Redesigning a three-helix minibinder against a pyrin domain, one mutant at a time

The target is a pyrin domain-containing protein from Neobatrachia, a large group of frogs and toads, and the chain modelled here may be only one domain of it. Pyrin domains are small helical bundles that commonly pair with one another in the assembly of inflammatory signalling complexes.

Target sequence: MGLTVRDALVYALENLEKMGFKKFRNKLPEIEVKPNYRRIPRGKLEDKDWGDVADLIREYYKDVYGVEVTLEVLDKINEKKVAEDLQKQLQNGNRMP

The binder is a minibinder of 63 residues folded as three helices. The starting sequence was: SPEAAKLFVTIRLALKEFKGPKRKELKEKYKSIFDKAIDGEASDETIIKELKALIKEVKKENQ

Co-folded model of the target and the binder:
């Protein structure tokens, strides 16, 4: 079994320092999303850990868009290294033939 | 779908490093497939099939 999208998201959020994770939770409800999607309400993100936040992202945006939203938020809070690591983890789980 | 998400990331990274003359065309194909996937306009199976075809095209044009 390869790396799941949930596991990759949790790993990325886990690797944020405490301040980085707080910035992520504060930024996530503020990003612009496609018209057929809703922003996650700030209240739903209160007191949530990495797993809960990953699950909310997947609930609201699913796997494909959820990864894109996560990468966008990470970029906006200046966590480009974490965003790159997330992409590399997902790429390694799906090698190109 | 987790498989589709991973394939999108694979192509995203490949296009970041792509230097061929068709880079813009390939990025537009990526965007079209991405939009279909998040709008729910095609099945996971169809999206995955299209992504695998795009990956092969990117690899061919990168040679």
């Amino acid at each position: 079994m390869g790396l799941t999208v949930r596991d990759a998201l949790v790993y990325a959020l886990e690797n944020l320092e405490k301040m980085g994770f707080k910035k992520f939770r504060n930024k996530l409800p503020e990003i612009e999303v496609k018209p057929n999607y809703r922003r996650i309400p700030r209240g739903k993100l209160e007191d949530k850990d990495w797993g809960d936040v990953a699950d909310l992202i997947r609930e609201y945006y699913k796997d494909v868009y959820g990864v894109e939203v996560t990468l966008e938020v990470l970029d906006k809070i200046n966590e480009k290294k974490v965003a790159e690591d997330l992409q590399k983890q997902l790429q390694n789980g799906n090698r190109m033939p | 779908s987790p498989e589709a998400a991973k394939l999108f990331v694979t192509i995203r990274l490949a296009l970041k490093e792509f230097k061929g003359p068709k880079r813009k065309e390939l990025k537009e194909k990526y965007k079209s497939i991405f939009d279909k996937a998040i709008d729910g306009e095609a099945s996971d199976e169809t999206i995955i099939k299209e992504l695998k075809a795009l990956i092969k095209e990117v690899k061919k044009e990168n040679q």

The effects described here come from a structure prediction model, not from measurements, and real binding may differ.

The target site combines helical and loop surfaces. Its helices contribute V5 and R6, then D63, V64, Y65, V67, E68 and L71, then Q87, K88, L90 and Q91. Around them lie the loop residues L3 and T4, the stretch K34, P35, N36 and Y37, and the chain end near N94 and P97. The site therefore offers greasy patches next to acidic residues (D63, E68) and basic ones (R6, K34, K88).

In the starting model, the binder's first helix did much of the work. Its F8 lay against the target's V64, V9 against Q87 and L90, and L13 against Q87 and Q91, while R12 formed a salt bridge with E68, covered L71 and hydrogen-bonded to Q87. On the second helix, F34 covered V64, Y65 and E68, D35 paired with the target's K34, and I38 sat among K34, Y37 and Y65, its backbone hydrogen-bonded to N36 and Y37. The third helix touched only M96, through I55 and K59.

The first mutant carried two mutations, A4L near the start of helix 1 and I55L on helix 3. It was superior by the score to the starting design and became the parent sequence. A4 had only grazed the target's V64, whereas L4 rested against it. L55 lost the contact that I55 had made with M96. A larger greasy side chain beside V64 may account for the gain, but the two mutations were not tested apart.

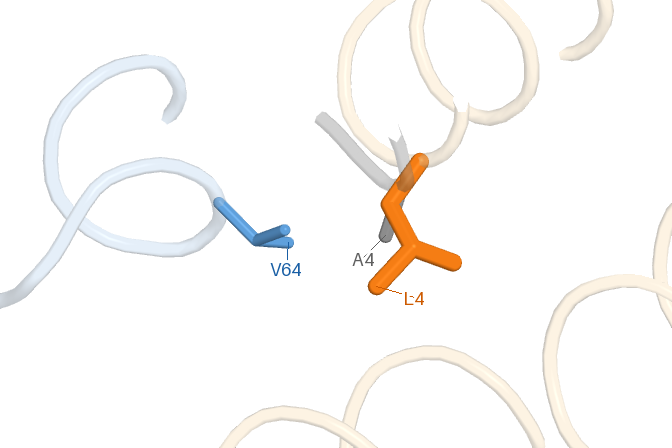
A4L on the binder, with the old side chain in gray, the new one in orange and the target's V64 in blue. In every panel, a dashed line is a polar contact in that particular model; some don't hold up in repeat predictions, and the text doesn't count them.

The next mutant combined P2I and T10L on helix 1 with D39N at the end of helix 2. It was inferior by the score, and the parent sequence stayed. I2 reached the target's T4 and V5, where P2 had merely brushed L3, and L10 gained a contact with Q91. N39 kept the hydrogen bond to N36 that D39 had made. R12, however, no longer lay against Q87. The added greasy contacts did not bring a better prediction, and the contacts do not show which mutation was responsible.

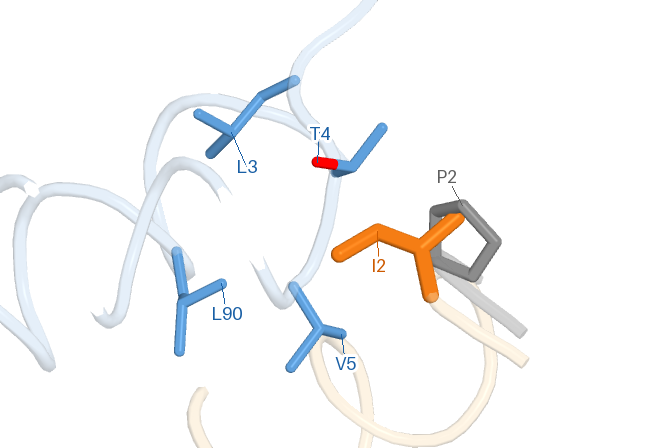
P2I on the binder, shown with the target's L3, T4, V5 and L90.

A5R and L13K, both on helix 1, came together in the following mutant. It was far inferior by the score, and the parent sequence was kept. A5 had sat lightly by V5 and V64, and L13 had covered Q87 and Q91. The model could not place this mutant reliably, so no new contacts can be described. Putting two charged side chains where small or greasy ones had been may have been poorly tolerated, though neither was tried alone.

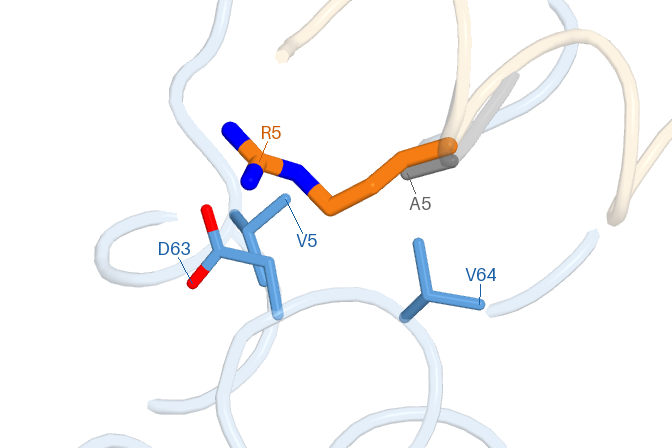
A5R laid onto the earlier design's pose, near the target's V5, D63 and V64.

The next mutant had a single mutation, F34L, in the middle of helix 2. It was level with the parent sequence by the score and was not carried forward. F34 had covered V64, Y65 and E68, while L34 kept only E68. Elsewhere, L13 gained a contact with K88 and D39 lost its hydrogen bond to N36. Leucine is smaller but still greasy, which may be why the position tolerated the exchange.

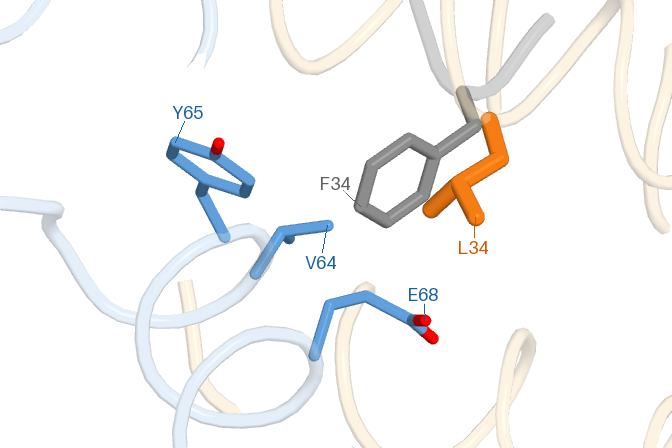
F34L on the binder, facing the target's V64, Y65 and E68.

Three mutations followed in one mutant: L4S and R12Y on helix 1, and D35E on helix 2. The result was far inferior by the score, and the parent sequence stood. In the parent, L4 lay against V64, R12 held its salt bridge with E68 along with contacts to L71 and Q87, and D35 paired with the target's K34. No dependable pose was predicted for the mutant. Tyrosine lacks arginine's positive charge and could not replace the pairing with E68, a plausible part of the loss, but the mutations were not separated.

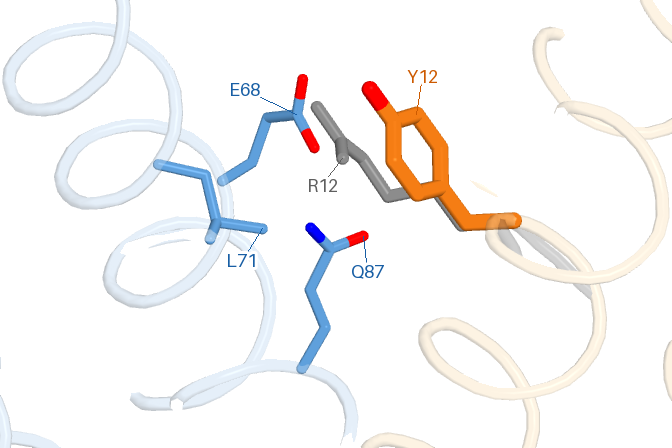
R12Y laid onto the earlier design's pose, near the target's E68, L71 and Q87.

R12Y returned in the next mutant, now with L13P beside it and D39E on helix 2. This too was far inferior by the score, leaving the parent sequence in place. The parent's R12 had bridged to E68, L13 had covered Q87 and Q91, and D39 had hydrogen-bonded to N36. Again the model gave no trustworthy placement. Proline tends to disrupt a helix, so L13P may have harmed the binder's own fold as well as its surface, but the blame cannot be divided.

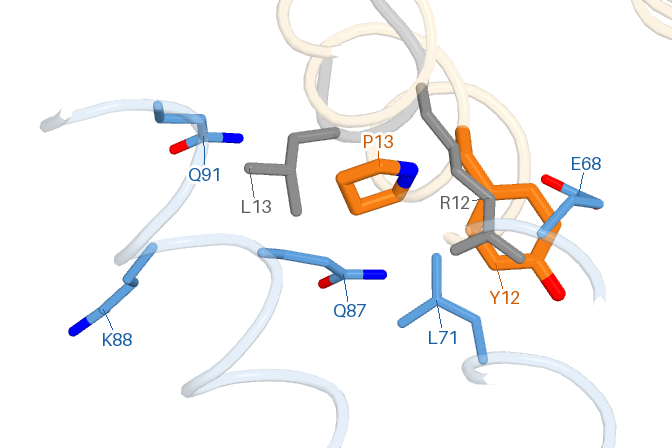
R12Y and L13P on the binder, near the target's E68, L71, Q87, K88 and Q91.

A further mutant joined L4V and R12D on helix 1 to D35N on helix 2. It was far inferior by the score, and the parent sequence remained. The positions affected were the contact with V64, the salt bridge to E68 and the salt bridge to the target's K34. The mutant's pose was too uncertain to read. An aspartate at position 12 would bring negative charge towards the negative E68, which may have contributed, though the other two mutations could also have mattered.

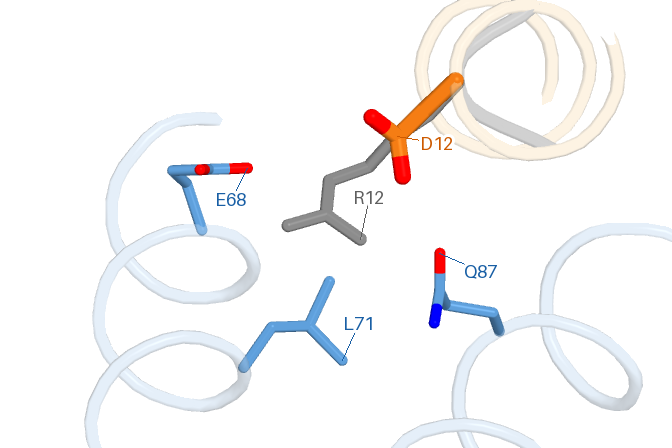
R12D laid onto the earlier design's pose, near the target's E68, L71 and Q87.

The mutant after that carried F8L and L13Q on helix 1 and D39S on helix 2. By the score it was far inferior, and it was set aside. F8 had rested against V64, L13 against Q87 and Q91, and D39 had hydrogen-bonded to N36. The prediction did not settle on a clear arrangement for the replacements. A smaller side chain at position 8 and a polar one at position 13 would both be expected to cover less greasy surface, but the mutant does not show which mattered more.

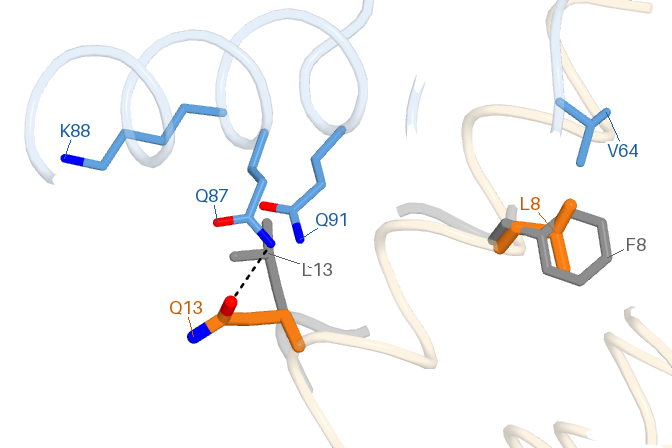
F8L and L13Q on the binder, near the target's V64, Q87, K88 and Q91.

Next came P2E alone, at the start of helix 1. It was superior by the score and became the new parent sequence. P2 had barely met L3, while E2 lay against T4 and V5 and hydrogen-bonded to the backbone of V5. A5 now covered D63 and V64, and K6 hydrogen-bonded to the backbone of L3. There were costs: E2 sat near the like-charged D63, L4 drew back from V64, and K6 left Q91. I2 had also reached T4 and V5 without such a hydrogen bond, so the polar end of glutamate may be what suited this spot.

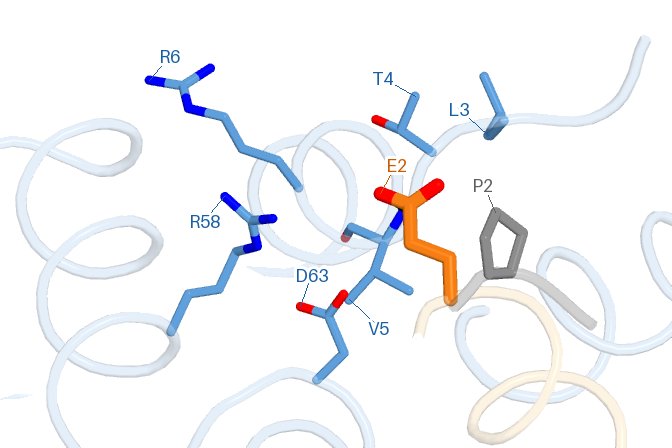
P2E on the binder, shown with the target's L3, T4, V5, R6, R58 and D63.

In the new parent sequence, Y30R and S32N were then made together on helix 2. The mutant was level by the score and was not carried forward. Neither original residue had a steady contact with the target; R30 only brushed E68, and N32 touched nothing. L4 regained its contact with V64, while K6 and T10 lost theirs with N94. Positions that face away from the target would be expected to matter little to binding.

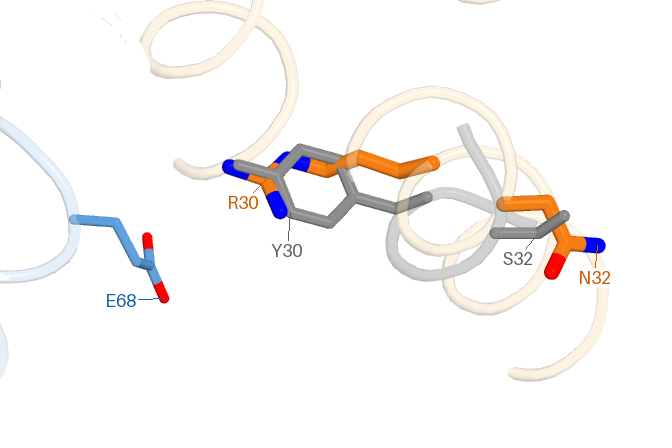
Y30R and S32N on the binder, with the target's E68.

The next mutant held L4A on helix 1, with R23K and D39Y on helix 2. It was inferior by the score, and the parent sequence stayed. A4, like L4 before it, barely met V64, and position 23 touched nothing in either form. Y39 lay against the target's K34 and N36, which D39 had only grazed. T10 lost its hydrogen bond to N94, and I38 its contact with V64. The tyrosine made more contact, yet the whole was weaker by prediction, and this mutant alone cannot say why.

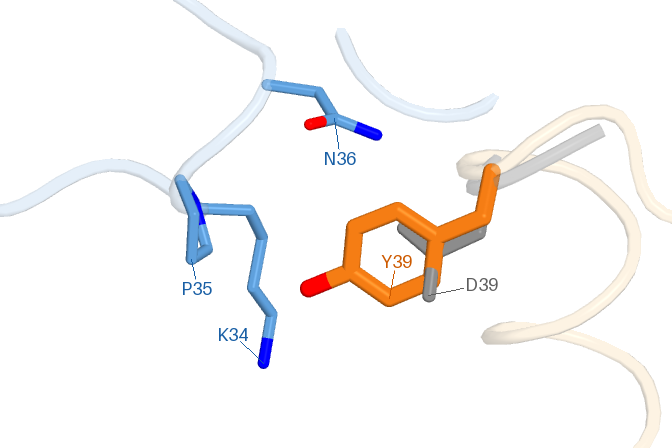
D39Y on the binder, near the target's K34, P35 and N36.

Three helix 2 mutations, E25Q, L26F and I33L, made up the following mutant. It was level with the parent sequence by the score, which was retained. None of the three positions touched the target before or after. L4 again met V64, and K6 and T10 again lost N94, the same shifts seen with Y30R and S32N. In both cases the prediction held level, which suggests that those contacts with N94 carry little weight.

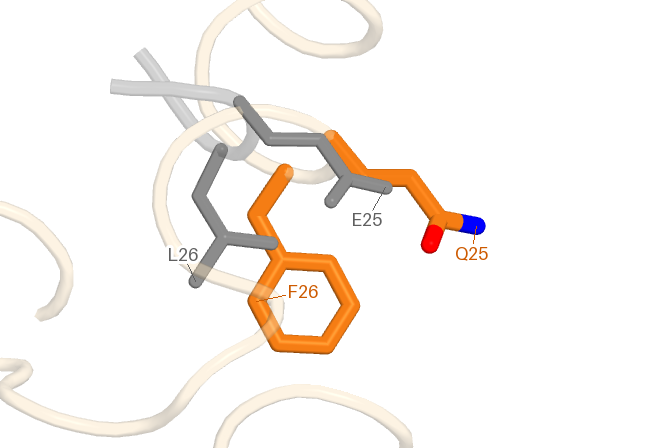
E25Q and L26F on the binder, with no target residue close enough to be drawn.

L4A was then tested on its own. It was inferior by the score, so L4 was kept. The contacts hardly explain this: leucine and alanine both only skimmed V64, and the backbone of I38 even gained a hydrogen bond to N36. Alanine's smaller greasy surface is a possible reason. The result also means that L4A could account for the weaker showing of the earlier mutant that paired it with D39Y, so the tyrosine was not shown to be at fault there.

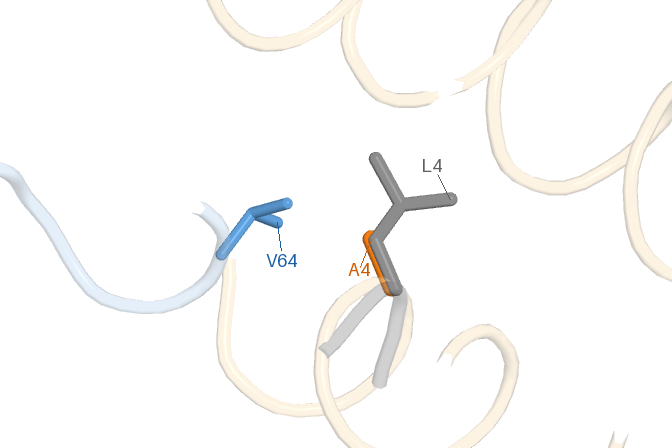
L4A on the binder, beside the target's V64.

R12T on helix 1 and I38G on helix 2 came next as a pair. The mutant was far inferior by the score, and the parent sequence was unchanged. R12 had bridged to E68 and covered L71 and Q87; I38 had nestled among K34, Y37, V64 and Y65, with a backbone hydrogen bond to Y37. No reliable pose emerged. Threonine has no charge to offer E68 and glycine has no side chain to cover the greasy patch, so both losses may have counted.

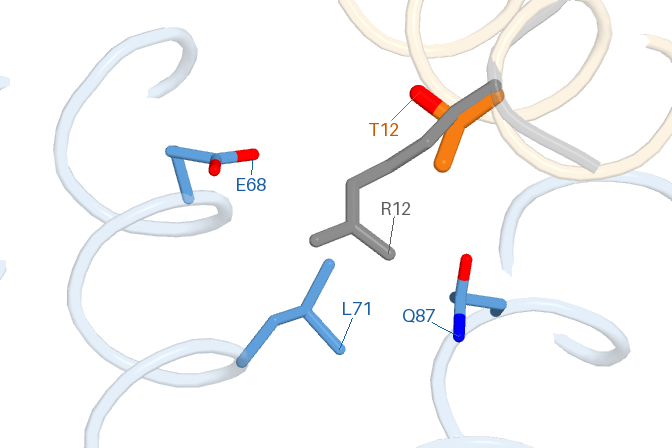
R12T laid onto the earlier design's pose, near the target's E68, L71 and Q87.

I38E followed as a single mutation on helix 2. It was far inferior by the score and was dropped. E38 still lay against the target's K34 and V64 and formed a hydrogen bond to Y37, but it lost the packing against Y37 and Y65. A charged side chain probably fits poorly where a greasy one had been covered, even with a basic lysine close by.

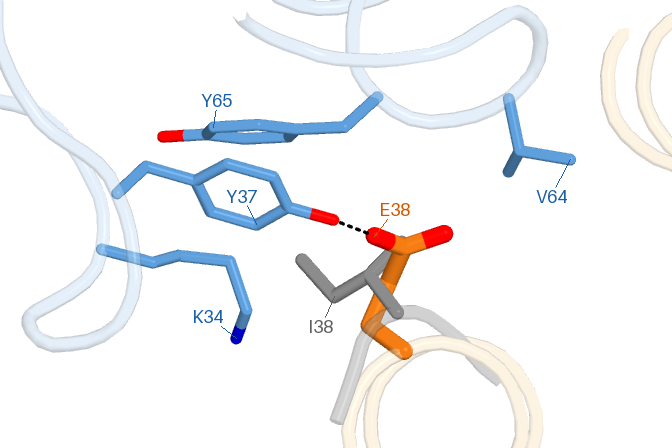
I38E on the binder, among the target's K34, Y37, V64 and Y65.

The next mutant combined E3Y on helix 1, D39Y on helix 2 and E41K in the loop that follows. It was superior by the score and became the parent sequence. E3 had touched nothing, whereas Y3 lay against P97. D39 had grazed K34 and N36, whereas Y39 covered P35 and Y37 and hydrogen-bonded to the backbone of P35. F34 also gained a contact with the target's K34, while K41 met nothing. Aromatic rings often sit well against proline, which may have helped at both tyrosines, but the mutations were not separated.

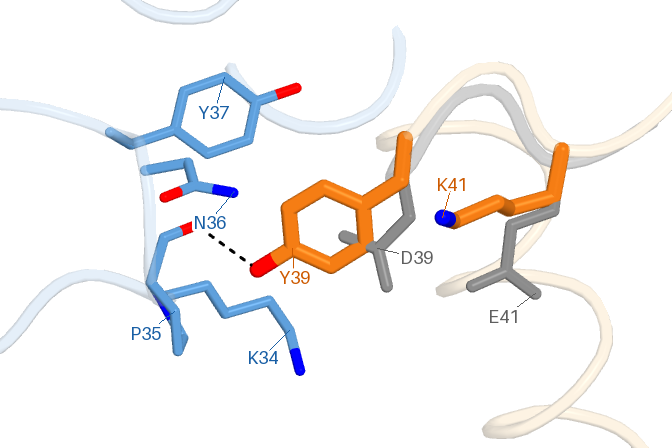
D39Y and E41K on the binder, near the target's K34, P35, N36 and Y37.

F34K was then made alone on helix 2. It was far inferior by the score, and F34 was kept. The phenylalanine had covered the target's K34, V64, Y65 and E68. The binder's new lysine held only E68, although it formed a salt bridge there. I38 lost V64, and Y39 shifted from Y37 to K34 and N36, losing its hydrogen bond to P35. Since leucine had been tolerated here, greasy character seems to matter more at this position than an added charge pair.

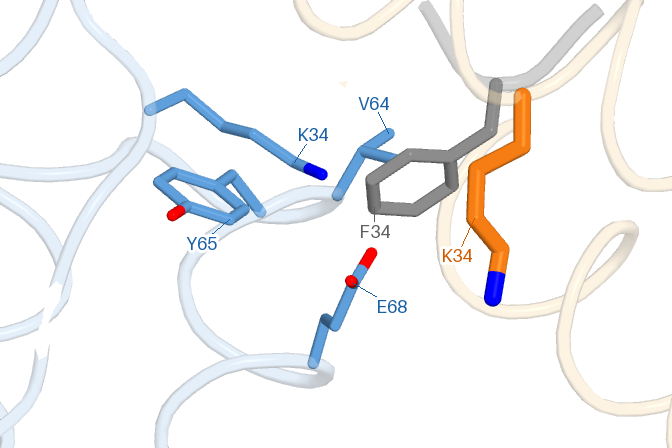
F34K on the binder, facing the target's K34, V64, Y65 and E68.

Another mutant brought together S1V at the chain start with T10S and L13F on helix 1. It was far inferior by the score, and the parent sequence held. V1 lost the light touch S1 had made with D63 and V64, and S10 brushed Q91 much as T10 had. F13 kept Q91 but lost Q87. The bulkier ring may not fit where leucine did, though the contacts changed too little to explain so large a drop with confidence.

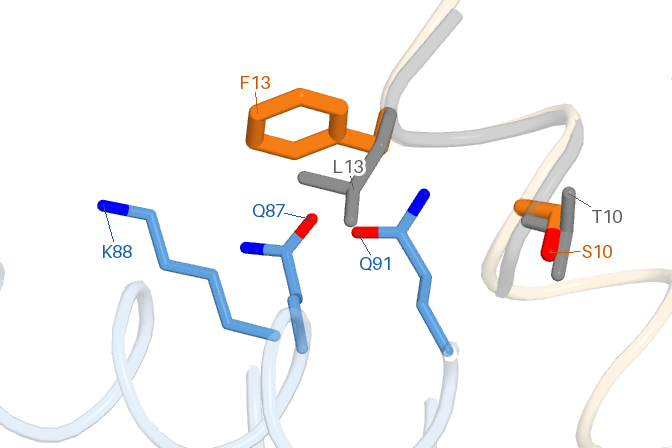
T10S and L13F on the binder, near the target's Q87, K88 and Q91.

L4F on helix 1 and Y39H on helix 2 formed the next mutant. It was far inferior by the score and was not carried forward. F4 skimmed V64 just as L4 had. H39 kept the hydrogen bond to the backbone of P35 but lay against K34 and N36 instead of P35 and Y37, and F34 lost the target's K34. Histidine is smaller and more polar than tyrosine, a possible reason, but L4F may have contributed as well.

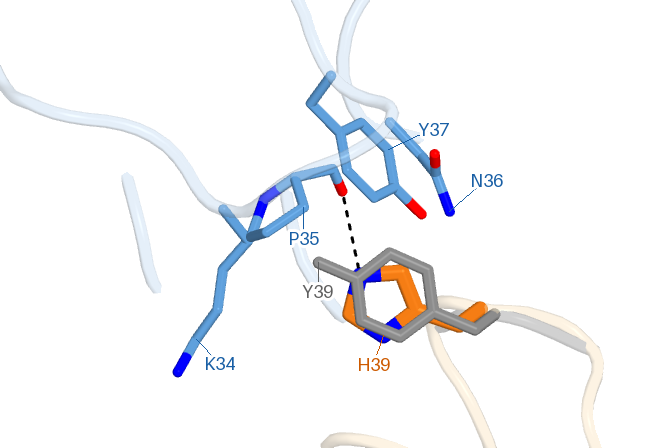
Y39H on the binder, near the target's K34, P35, N36 and Y37.

No mutant after the one with E3Y, D39Y and E41K displaced it, so that sequence is the best of the series. It differs from the starting design by P2E, E3Y, A4L, D39Y, E41K and I55L, and it was far superior to it by the score. The final sequence is: SEYLAKLFVTIRLALKEFKGPKRKELKEKYKSIFDKAIYGKASDETIIKELKALLKEVKKENQ

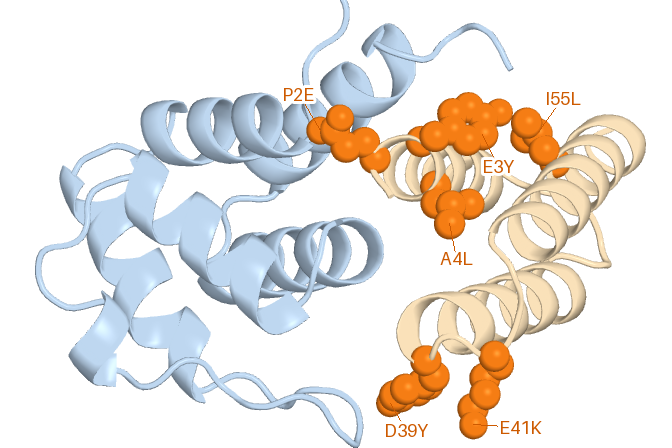
The whole final complex, with the target in pale blue, the binder in pale orange and the side chains that differ from the start as orange spheres.

What this target wants from a binder, as far as the predictions go, is a greasy core framed by well-placed charge and polarity. The clearest lessons come from single mutations. Position 38, set among the target's K34, Y37, V64 and Y65, favors isoleucine and does not accept glutamate. Position 34, over V64, Y65 and E68, favors a greasy side chain: phenylalanine and leucine scored alike, and lysine did badly despite its salt bridge. Position 2, near T4 and V5, favors glutamate over proline, even with D63 close by. Position 4 favors leucine over alanine, although its visible contact with V64 is slight.

Other lessons are likely but less certain, because mutations came together. Every mutant that replaced R12 was far inferior, which fits a need for positive charge facing E68. Every mutant that replaced L13 was too, whether with lysine, proline, glutamine or phenylalanine, so leucine over Q87 and Q91 is the safer choice. F8 against V64 and D35 opposite the target's K34 are best left alone, as their replacements appeared only in mutants that fared far worse. Tyrosines at positions 3 and 39, close to P97 and to P35 and Y37, arrived together in a superior mutant and are worth keeping, though neither was proven alone. Positions 25, 26, 30, 32 and 33 touch the target little or not at all, and the mutations tried there made no difference to the prediction.

The predictions thus favor keeping the greasy contacts around V64, Y37 and Y65, matching E68 with a positive charge and K34 with a negative one, and using polar or aromatic side chains at the edges. They advise against putting charge into the greasy core, even where it can find a partner.